# A nanobody against an IS110 family transposase

The nanobody covers a compact surface on an IS110 family transposase from Paenibacillus: one face of a helix, the loop after it, and the end of a neighboring helix. Glycine and alanine make up the middle of that face, with glutamates and a glutamine around them.

Target sequence: MEPVVGVDVAKGSSVIQAFQKRNEPVGKAIVIEHVASGFEQFTEVLGALQAETGVAPVVVLEATGHYHRALVSCLNRSGYTYYIVNPLPSNRAKGTQFTQS

Starting nanobody: QVQLVESGGGLVQAGGSLRLSCTASGRDISILAMAWFRQAPGKEREFLATVNWGSDKTYYMDSVKGRFTISRDKGKNTVYLQMDSLKPEDTAVYYCTAVRKYGGGKMYWGQGTQVTVSS

Folding the sequences together gives this model.
């Protein structure tokens, strides 16, 4: 089973949570700013999870609007697989629909 | 396009110490993280420790925390594993791995170095 990094994308910042497998979080959630140093921190989370598990993680971005554009650019440069999903109304659990990677 | 060479393995008595080294070489090496794994005969390959190349943040499996220390030398593209208080159950082939910054999920593995801990 592939490791996953969940990203809750907001204006100017995102909350990142790594999972070794579905429903098994690794470490605490972290907040990154949408600036160069925040994107470096994000890619370090991906690299560390990959190094620990031996498997490239999949990134799931929960976003509405356009706030995820810089993260997607970062992911395209690094080459990690990602999906962009819209949060369901009034739902904080899952059942999200994947759009691309 | 990245080659990893481990060294420092060998035979040591229980309670002893060893230091493993792994040097990355090749064209355009941009390392995101490096890690150590081991595999004992008949067992699955086991993660031990990792270090982030930029931030120097480390993470260890509980079974080795306090006994093993991972570190890196960015100038030499080298990761180390200092292994202290060695036990016979640490006997295994130890592997170095690397994740490239722009590698799209590609991992590189060394050939492995044997560590044998005698009682």
């Amino acid at each position: 089973m592939e490791p996953v990094v969940g990203v809750d994308v907001a204006k100017g910042s995102s909350v990142i949570q790594a999972f070794q497998k579905r429903n098994e979080p690794v470490g605490k959630a972290i907040v990154i700013e949408h600036v160069a140093s925040g994107f470096e921190q994000f890619t370090e989370v991906l690299g560390a999870l990959q190094a620990e598990t031996g498997v490239a993680p999949v990134v799931v971005l929960e976003a509405t609007g356009h706030y995820h554009r810089a993260l997607v650019s970062c992911l395209n440069r690094s080459g990690y697989t990602y999906y962009i999903v819209n949060p369901l109304p009034s739902n904080r659990a899952k059942g999200t629909q994947f759009t691309q990677s | 396009q990245v080659q990893l060479v481990e060294s420092g393995g060998g035979l040591v008595q229980a309670g002893g110490s060893l230091r493993l080294s792994c040097t990355a070489s090749g064209r355009d090496i941009s390392i995101l993280a490096m890690a150590w794994f081991r595999q004992a005969p008949g067992k699955e390959r086991e993660f031990l420790a990792t270090v982030n190349w930029g931030s120097d943040k480390t993470y260890y499996m509980d079974s080795v925390k306090g006994r093993f220390t991972i570190s890196r030398d960015k100038g030499k593209n080298t990761v180390y594993l200092q292994m202290d208080s060695l036990k016979p159950e640490d006997t295994a082939v130890y592997y170095c791995t690397a994740v490239r910054k722009y590698g799209g999920g590609k991992m590189y593995w060394g050939q492995g170095t044997q560590v044998t801990v005698s009682s």

Numbering is sequential along each chain and follows no antibody scheme. At the start, CDR1 lies against target T43, E44, G47 and A51, CDR2 meets E44 and E52, and CDR3 reaches Q50, A51, G54, R77 and S78. All structures are computed, and every statement about binding rests on prediction rather than measurement. Each step mutates the current lead, meaning the best design so far.

## Step 1: Y59M

Binder Y59, in CDR2, rests against target E52. With methionine in its place, the design ranks higher and becomes the current lead. M59 keeps the E52 contact, while the backbone of binder K106 gains a hydrogen bond to target Q50 and binder L32 loses touch with target E44. A flexible side chain may fit better here, though the contacts offer no clear explanation.

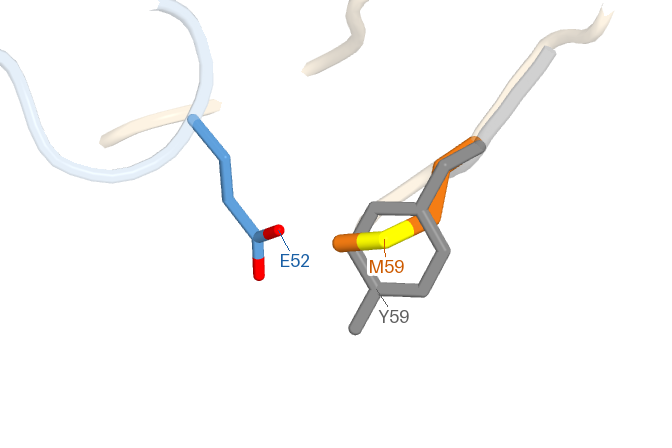
Y59M beside target E52, with the old side chain in gray, the new one in orange and the target in blue. Throughout, dashed lines are the polar contacts of just the one model drawn; the discussion ignores those that don't recur across predictions.

## Step 2: T50I, N52L and Y102L

Three polar binder residues become aliphatic: T50, which grazes target A51; N52, which lies against E44; and Y102, which leans on R77. Predicted binding is greatly reduced, and the mutations are dropped. The variant has no reliable modelled placement. Branched, nonpolar groups may suit these charged surroundings poorly, but the loss cannot be assigned to any one mutation.

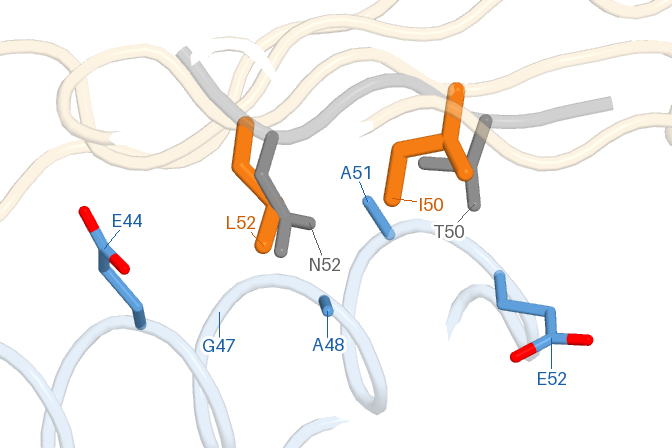
T50I and N52L with target E44, G47, A48, A51 and E52.

## Step 3: T97E

At the base of CDR3, binder T97 makes only faint contact with target A51. Glutamate here is strongly disfavored by the calculation, so threonine stays. The complex is too uncertain to read contacts from. One plausible cost is burying a negative charge near an alanine, which cannot replace the water that the carboxylate gives up.

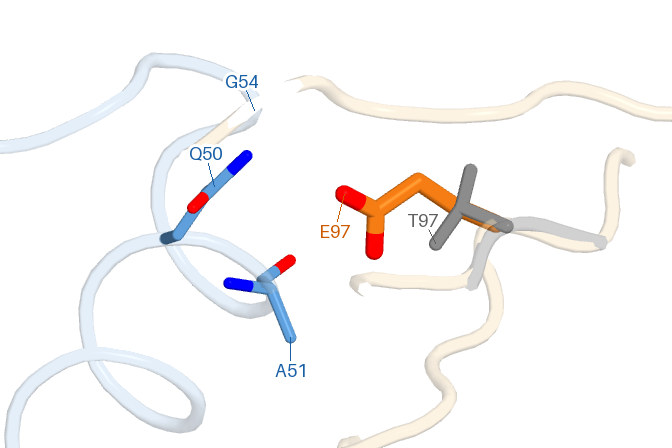
T97E, overlaid on the earlier design's pose, with target Q50, A51 and G54.

## Step 4: V99Y

Tyrosine replaces binder V99, a CDR3 residue seated on target Q50 and A51. The variant ranks far lower and is set aside. No dependable binding geometry emerges. Valine already reaches the helix, so a large aromatic ring probably has too little room.

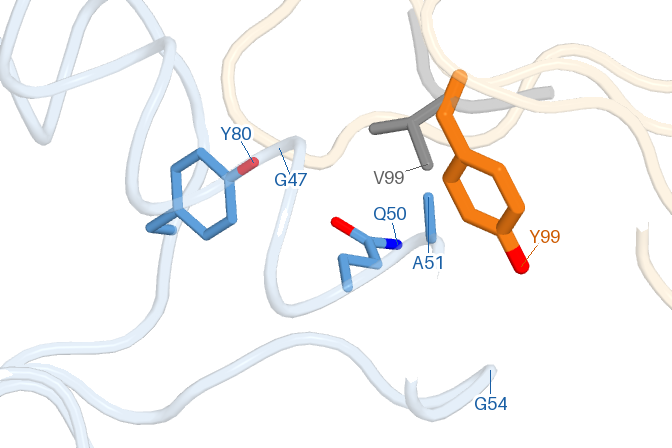
V99Y among target G47, Q50, A51, G54 and Y80.

## Step 5: N52M

Binder N52, in CDR2, contacts target E44 and now changes alone, to methionine. Predicted affinity is higher, and N52M joins Y59M in the current lead. M52 still meets E44 and also covers target G47 and A48, although binder M107 loses a contact with target A51. Glycine and alanine leave a shallow patch on a helix, and a pliable nonpolar chain likely helps by lying across it.

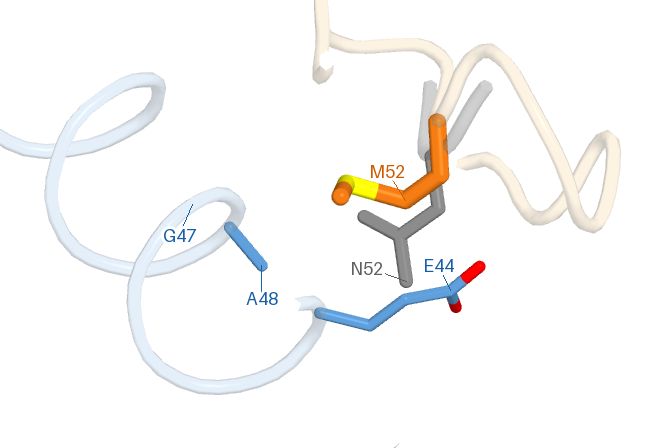
N52M with target E44, G47 and A48.

## Step 6: M107Q

In CDR3, binder M107 lies against target Q50 and G54. Swapping it for glutamine leaves predicted binding essentially unchanged, and the current lead keeps methionine. Q107 hydrogen-bonds to Q50 and still touches G54. Binder F37 gains contact with target A51 and binder G105 forms a backbone hydrogen bond with target S78, but the bond from binder K106 to Q50 disappears. These gains and losses may cancel.

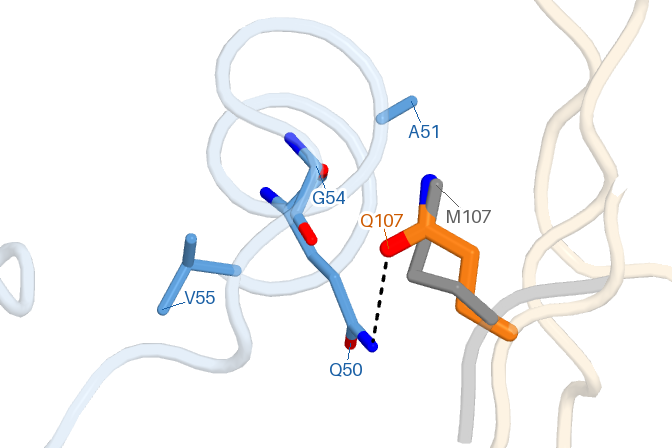
M107Q with target Q50, A51, G54 and V55.

## Step 7: Y102F

This mutation removes the hydroxyl from binder Y102, which rests on target R77. The two designs rank about equally, so tyrosine remains. F102 only brushes target R77 and S78, suggesting that neither the hydroxyl nor close packing here contributes much.

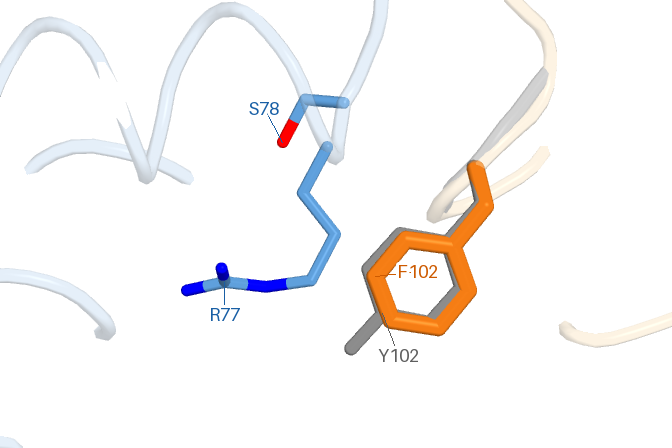
Y102F near target R77 and S78.

## Step 8: G104R

Binder G104 shares a backbone-to-backbone hydrogen bond with target S78. An arginine at this position performs about as well in silico and is not adopted. The bond survives, and R104 adds contact with target G79. Since the bond uses only main-chain atoms, the side chain may matter little.

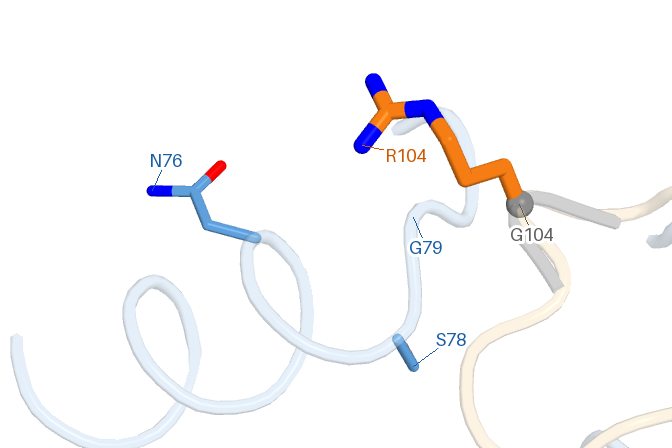
G104R with target N76, S78 and G79.

## Step 9: T50R, G104R and K106N

In the current lead, binder T50 skims target A51, while the backbones of binder G104 and K106 hydrogen-bond to target S78 and Q50, respectively. The triple mutant outperforms that design in silico, and all three mutations are carried forward.

R50 lies along target A51 and E52 and forms a salt bridge with E52. N106 hydrogen-bonds to Q50, and R104 has no lasting target contact. Binder G103 gains a backbone hydrogen bond with target R77, and binder F47 now reaches A51. The charge pair is an attractive explanation, especially as G104R alone made little difference, but neither T50R nor K106N is tested separately.

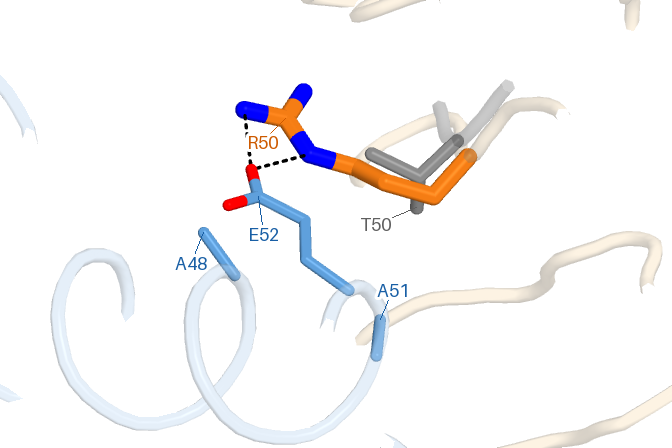
T50R with target A48, A51 and E52.

## Step 10: L32P, R50W and Y102V

These mutations replace binder L32, which covers target T43 and G47; R50, the partner of target E52; and Y102, which touches target R77. Predicted affinity is much lower, and the current lead stands.

W50 contacts target A48, A51 and E52 but cannot form the salt bridge. P32 makes no consistent contact, and V102 only grazes target S78 and G79. Binder F37, M52 and G103 lose their respective contacts with target T53, G47 and R77. A new salt bridge from binder K57 to target E44 apparently cannot offset such widespread losses, and each mutation's share is unknown.

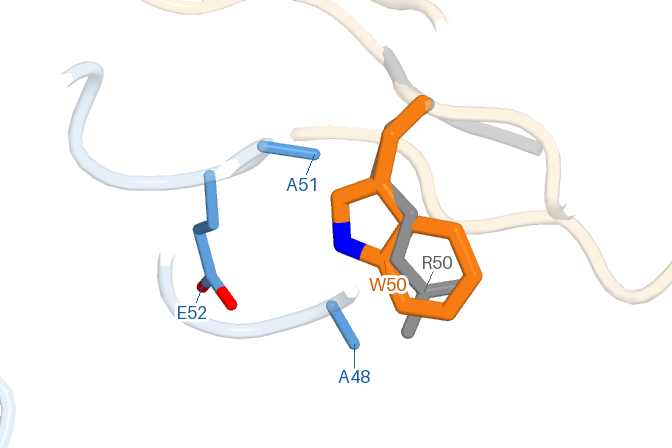
R50W with target A48, A51 and E52.

## Step 11: M107Q

Glutamine is tried again at binder M107, which still contacts target Q50 and G54 in the updated lead. The calculation has no clear preference, and methionine is retained. Q107 keeps both contacts and hydrogen-bonds to the backbone of Q50. Binder W109 picks up G54, while binder F47 loses target A51. An interface hydrogen bond replaces bonds to water, which may be why it brings so little.

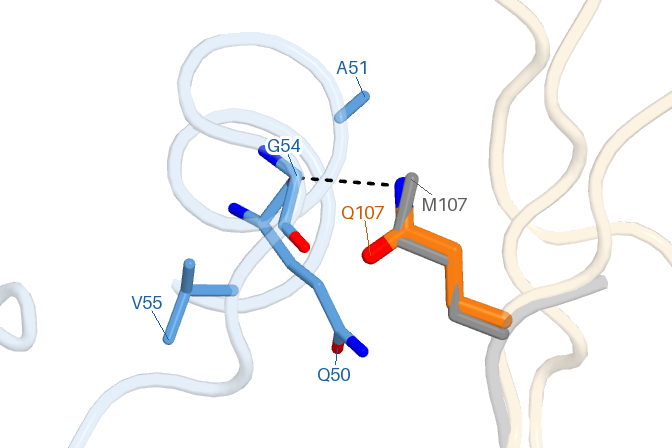
M107Q beside target Q50, A51, G54 and V55.

## Step 12: A33R, S55L and R104D

Binder A33 lightly touches target G47 and A51, binder S55 hydrogen-bonds to target E44, and binder R104 has no regular partner. With all three mutated, the design underperforms badly in silico and is discarded. Its position on the target cannot be modelled with confidence. Arginine may crowd the helix, leucine lacks serine's hydroxyl, and aspartate adds negative charge toward an acidic site, but these possible causes cannot be separated.

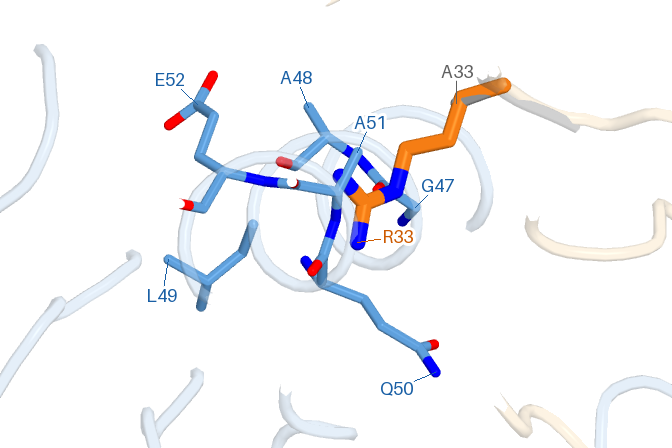
A33R, overlaid on the earlier design's pose, with target residues G47 through E52.

## Step 13: D56G

Binder D56 belongs to CDR2 but makes no persistent contact with the target. Reducing it to glycine leaves the ranking about level, and the mutation is not kept. G56 also stays clear of the target, consistent with a position that does little at the interface.

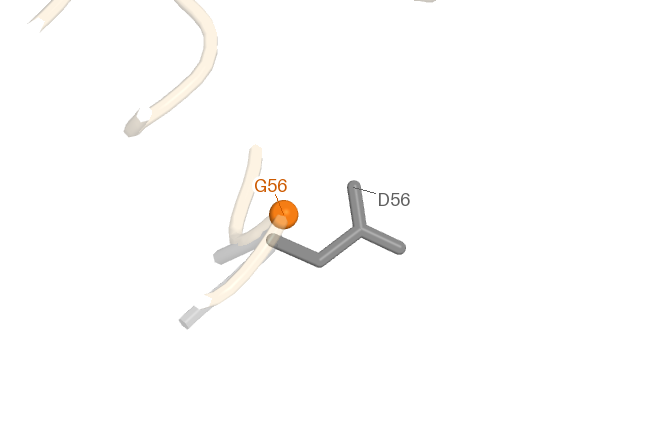
D56G, with no target residue near enough to draw.

## Step 14: D28T

Threonine replaces binder D28, a CDR1 residue with no stable target partner. Predicted affinity is about the same, so aspartate stays. T28 finds no partner either, and the lost charge is probably too remote to matter.

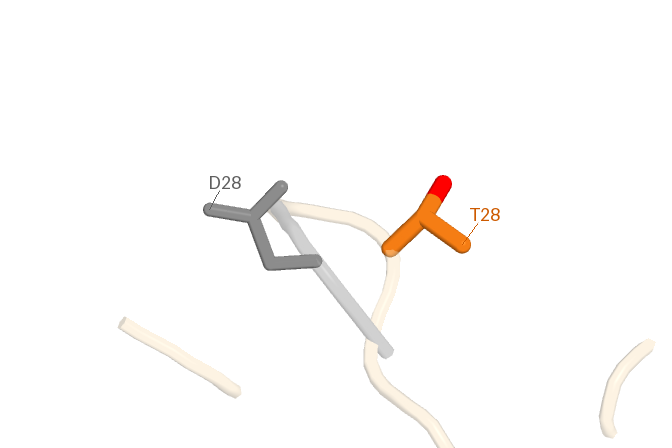
D28T, with no target residue within drawing range.

## Step 15: Y102F

Binder Y102 still leans on target R77 when phenylalanine is tried in the updated CDR3. Predicted binding is effectively unchanged, and tyrosine is kept. As in step 7, F102 makes only glancing contact with target R77 and S78, so the hydroxyl appears dispensable in both backgrounds.

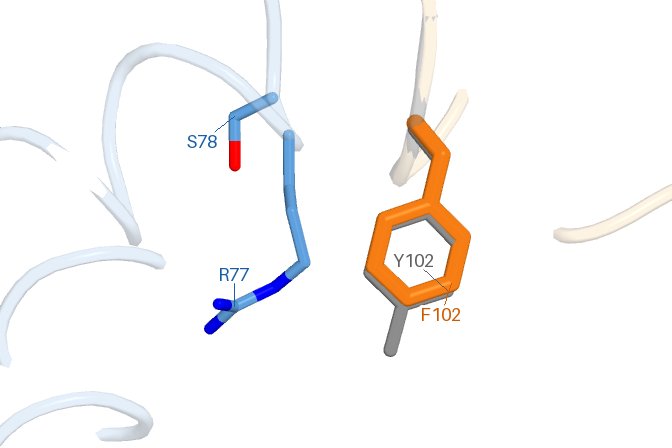
Y102F with target R77 and S78.

## Step 16: A35P, G103A and R104W

Binder A35 sits against target A51, binder G103 pairs its backbone with that of target R77, and binder R104 lacks a steady contact. The combined mutations are disfavored by the calculation and are not carried forward.

P35 still meets A51. A103 loses the R77 bond and just brushes target S78, while W104 forms a backbone hydrogen bond with S78. Replacing glycine may restrict the loop, or proline may disturb the strand around position 35. Neither idea is tested alone.

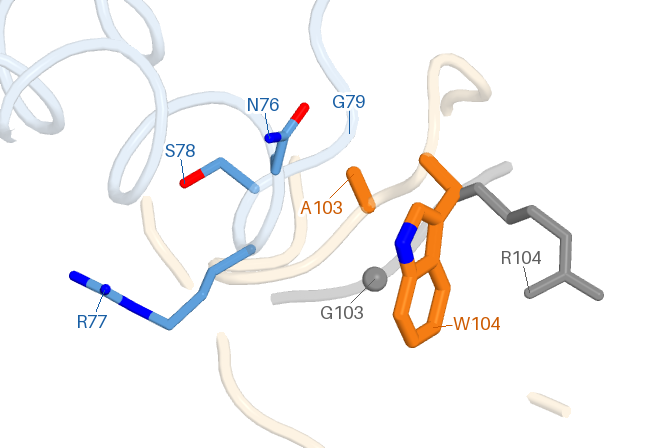
G103A and R104W, with the old binder overlaid on the new pose, beside target N76, R77, S78 and G79.

## The final design

The best design is the one from step 9, carrying T50R, N52M, Y59M, G104R and K106N. It ranks far higher than the starting nanobody, and its interface is predicted with confidence.

Final nanobody: QVQLVESGGGLVQAGGSLRLSCTASGRDISILAMAWFRQAPGKEREFLARVMWGSDKTMYMDSVKGRFTISRDKGKNTVYLQMDSLKPEDTAVYYCTAVRKYGRGNMYWGQGTQVTVSS

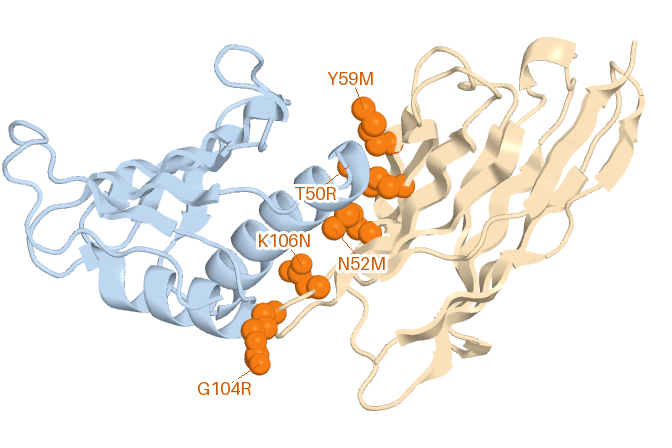
The final complex, with the target in pale blue, the binder in pale orange and side chains that differ from the start as orange spheres.

## What this target wants from a binder

The predictions favor close nonpolar cover over target G47, A48 and A51, supplied by binder L32, A35, F47, M52 and V99. Flexible methionines at binder positions 52 and 59 have the most direct support, since each improves predicted binding as a single mutation.

Around that patch, the favored design gives polar groups a partner: binder R50 for target E52, S55 for target E44 and N106 for target Q50. The evidence for these comes only from combined mutations. Near target R77 and S78, CDR3 attaches through backbone hydrogen bonds, and either glycine or arginine serves at position 104. The calculation also accepts tyrosine or phenylalanine at 102 and methionine or glutamine at 107.

The predictions argue most clearly against a negative charge at binder position 97 and a large ring at 99. They also disfavor combinations that put proline at 32 or 35, arginine at 33, or a hydrophobic residue at 50 alongside a nonaromatic one at 102. Overall, they favor compact or flexible side chains over the helix face, with complementary polar groups at its rim.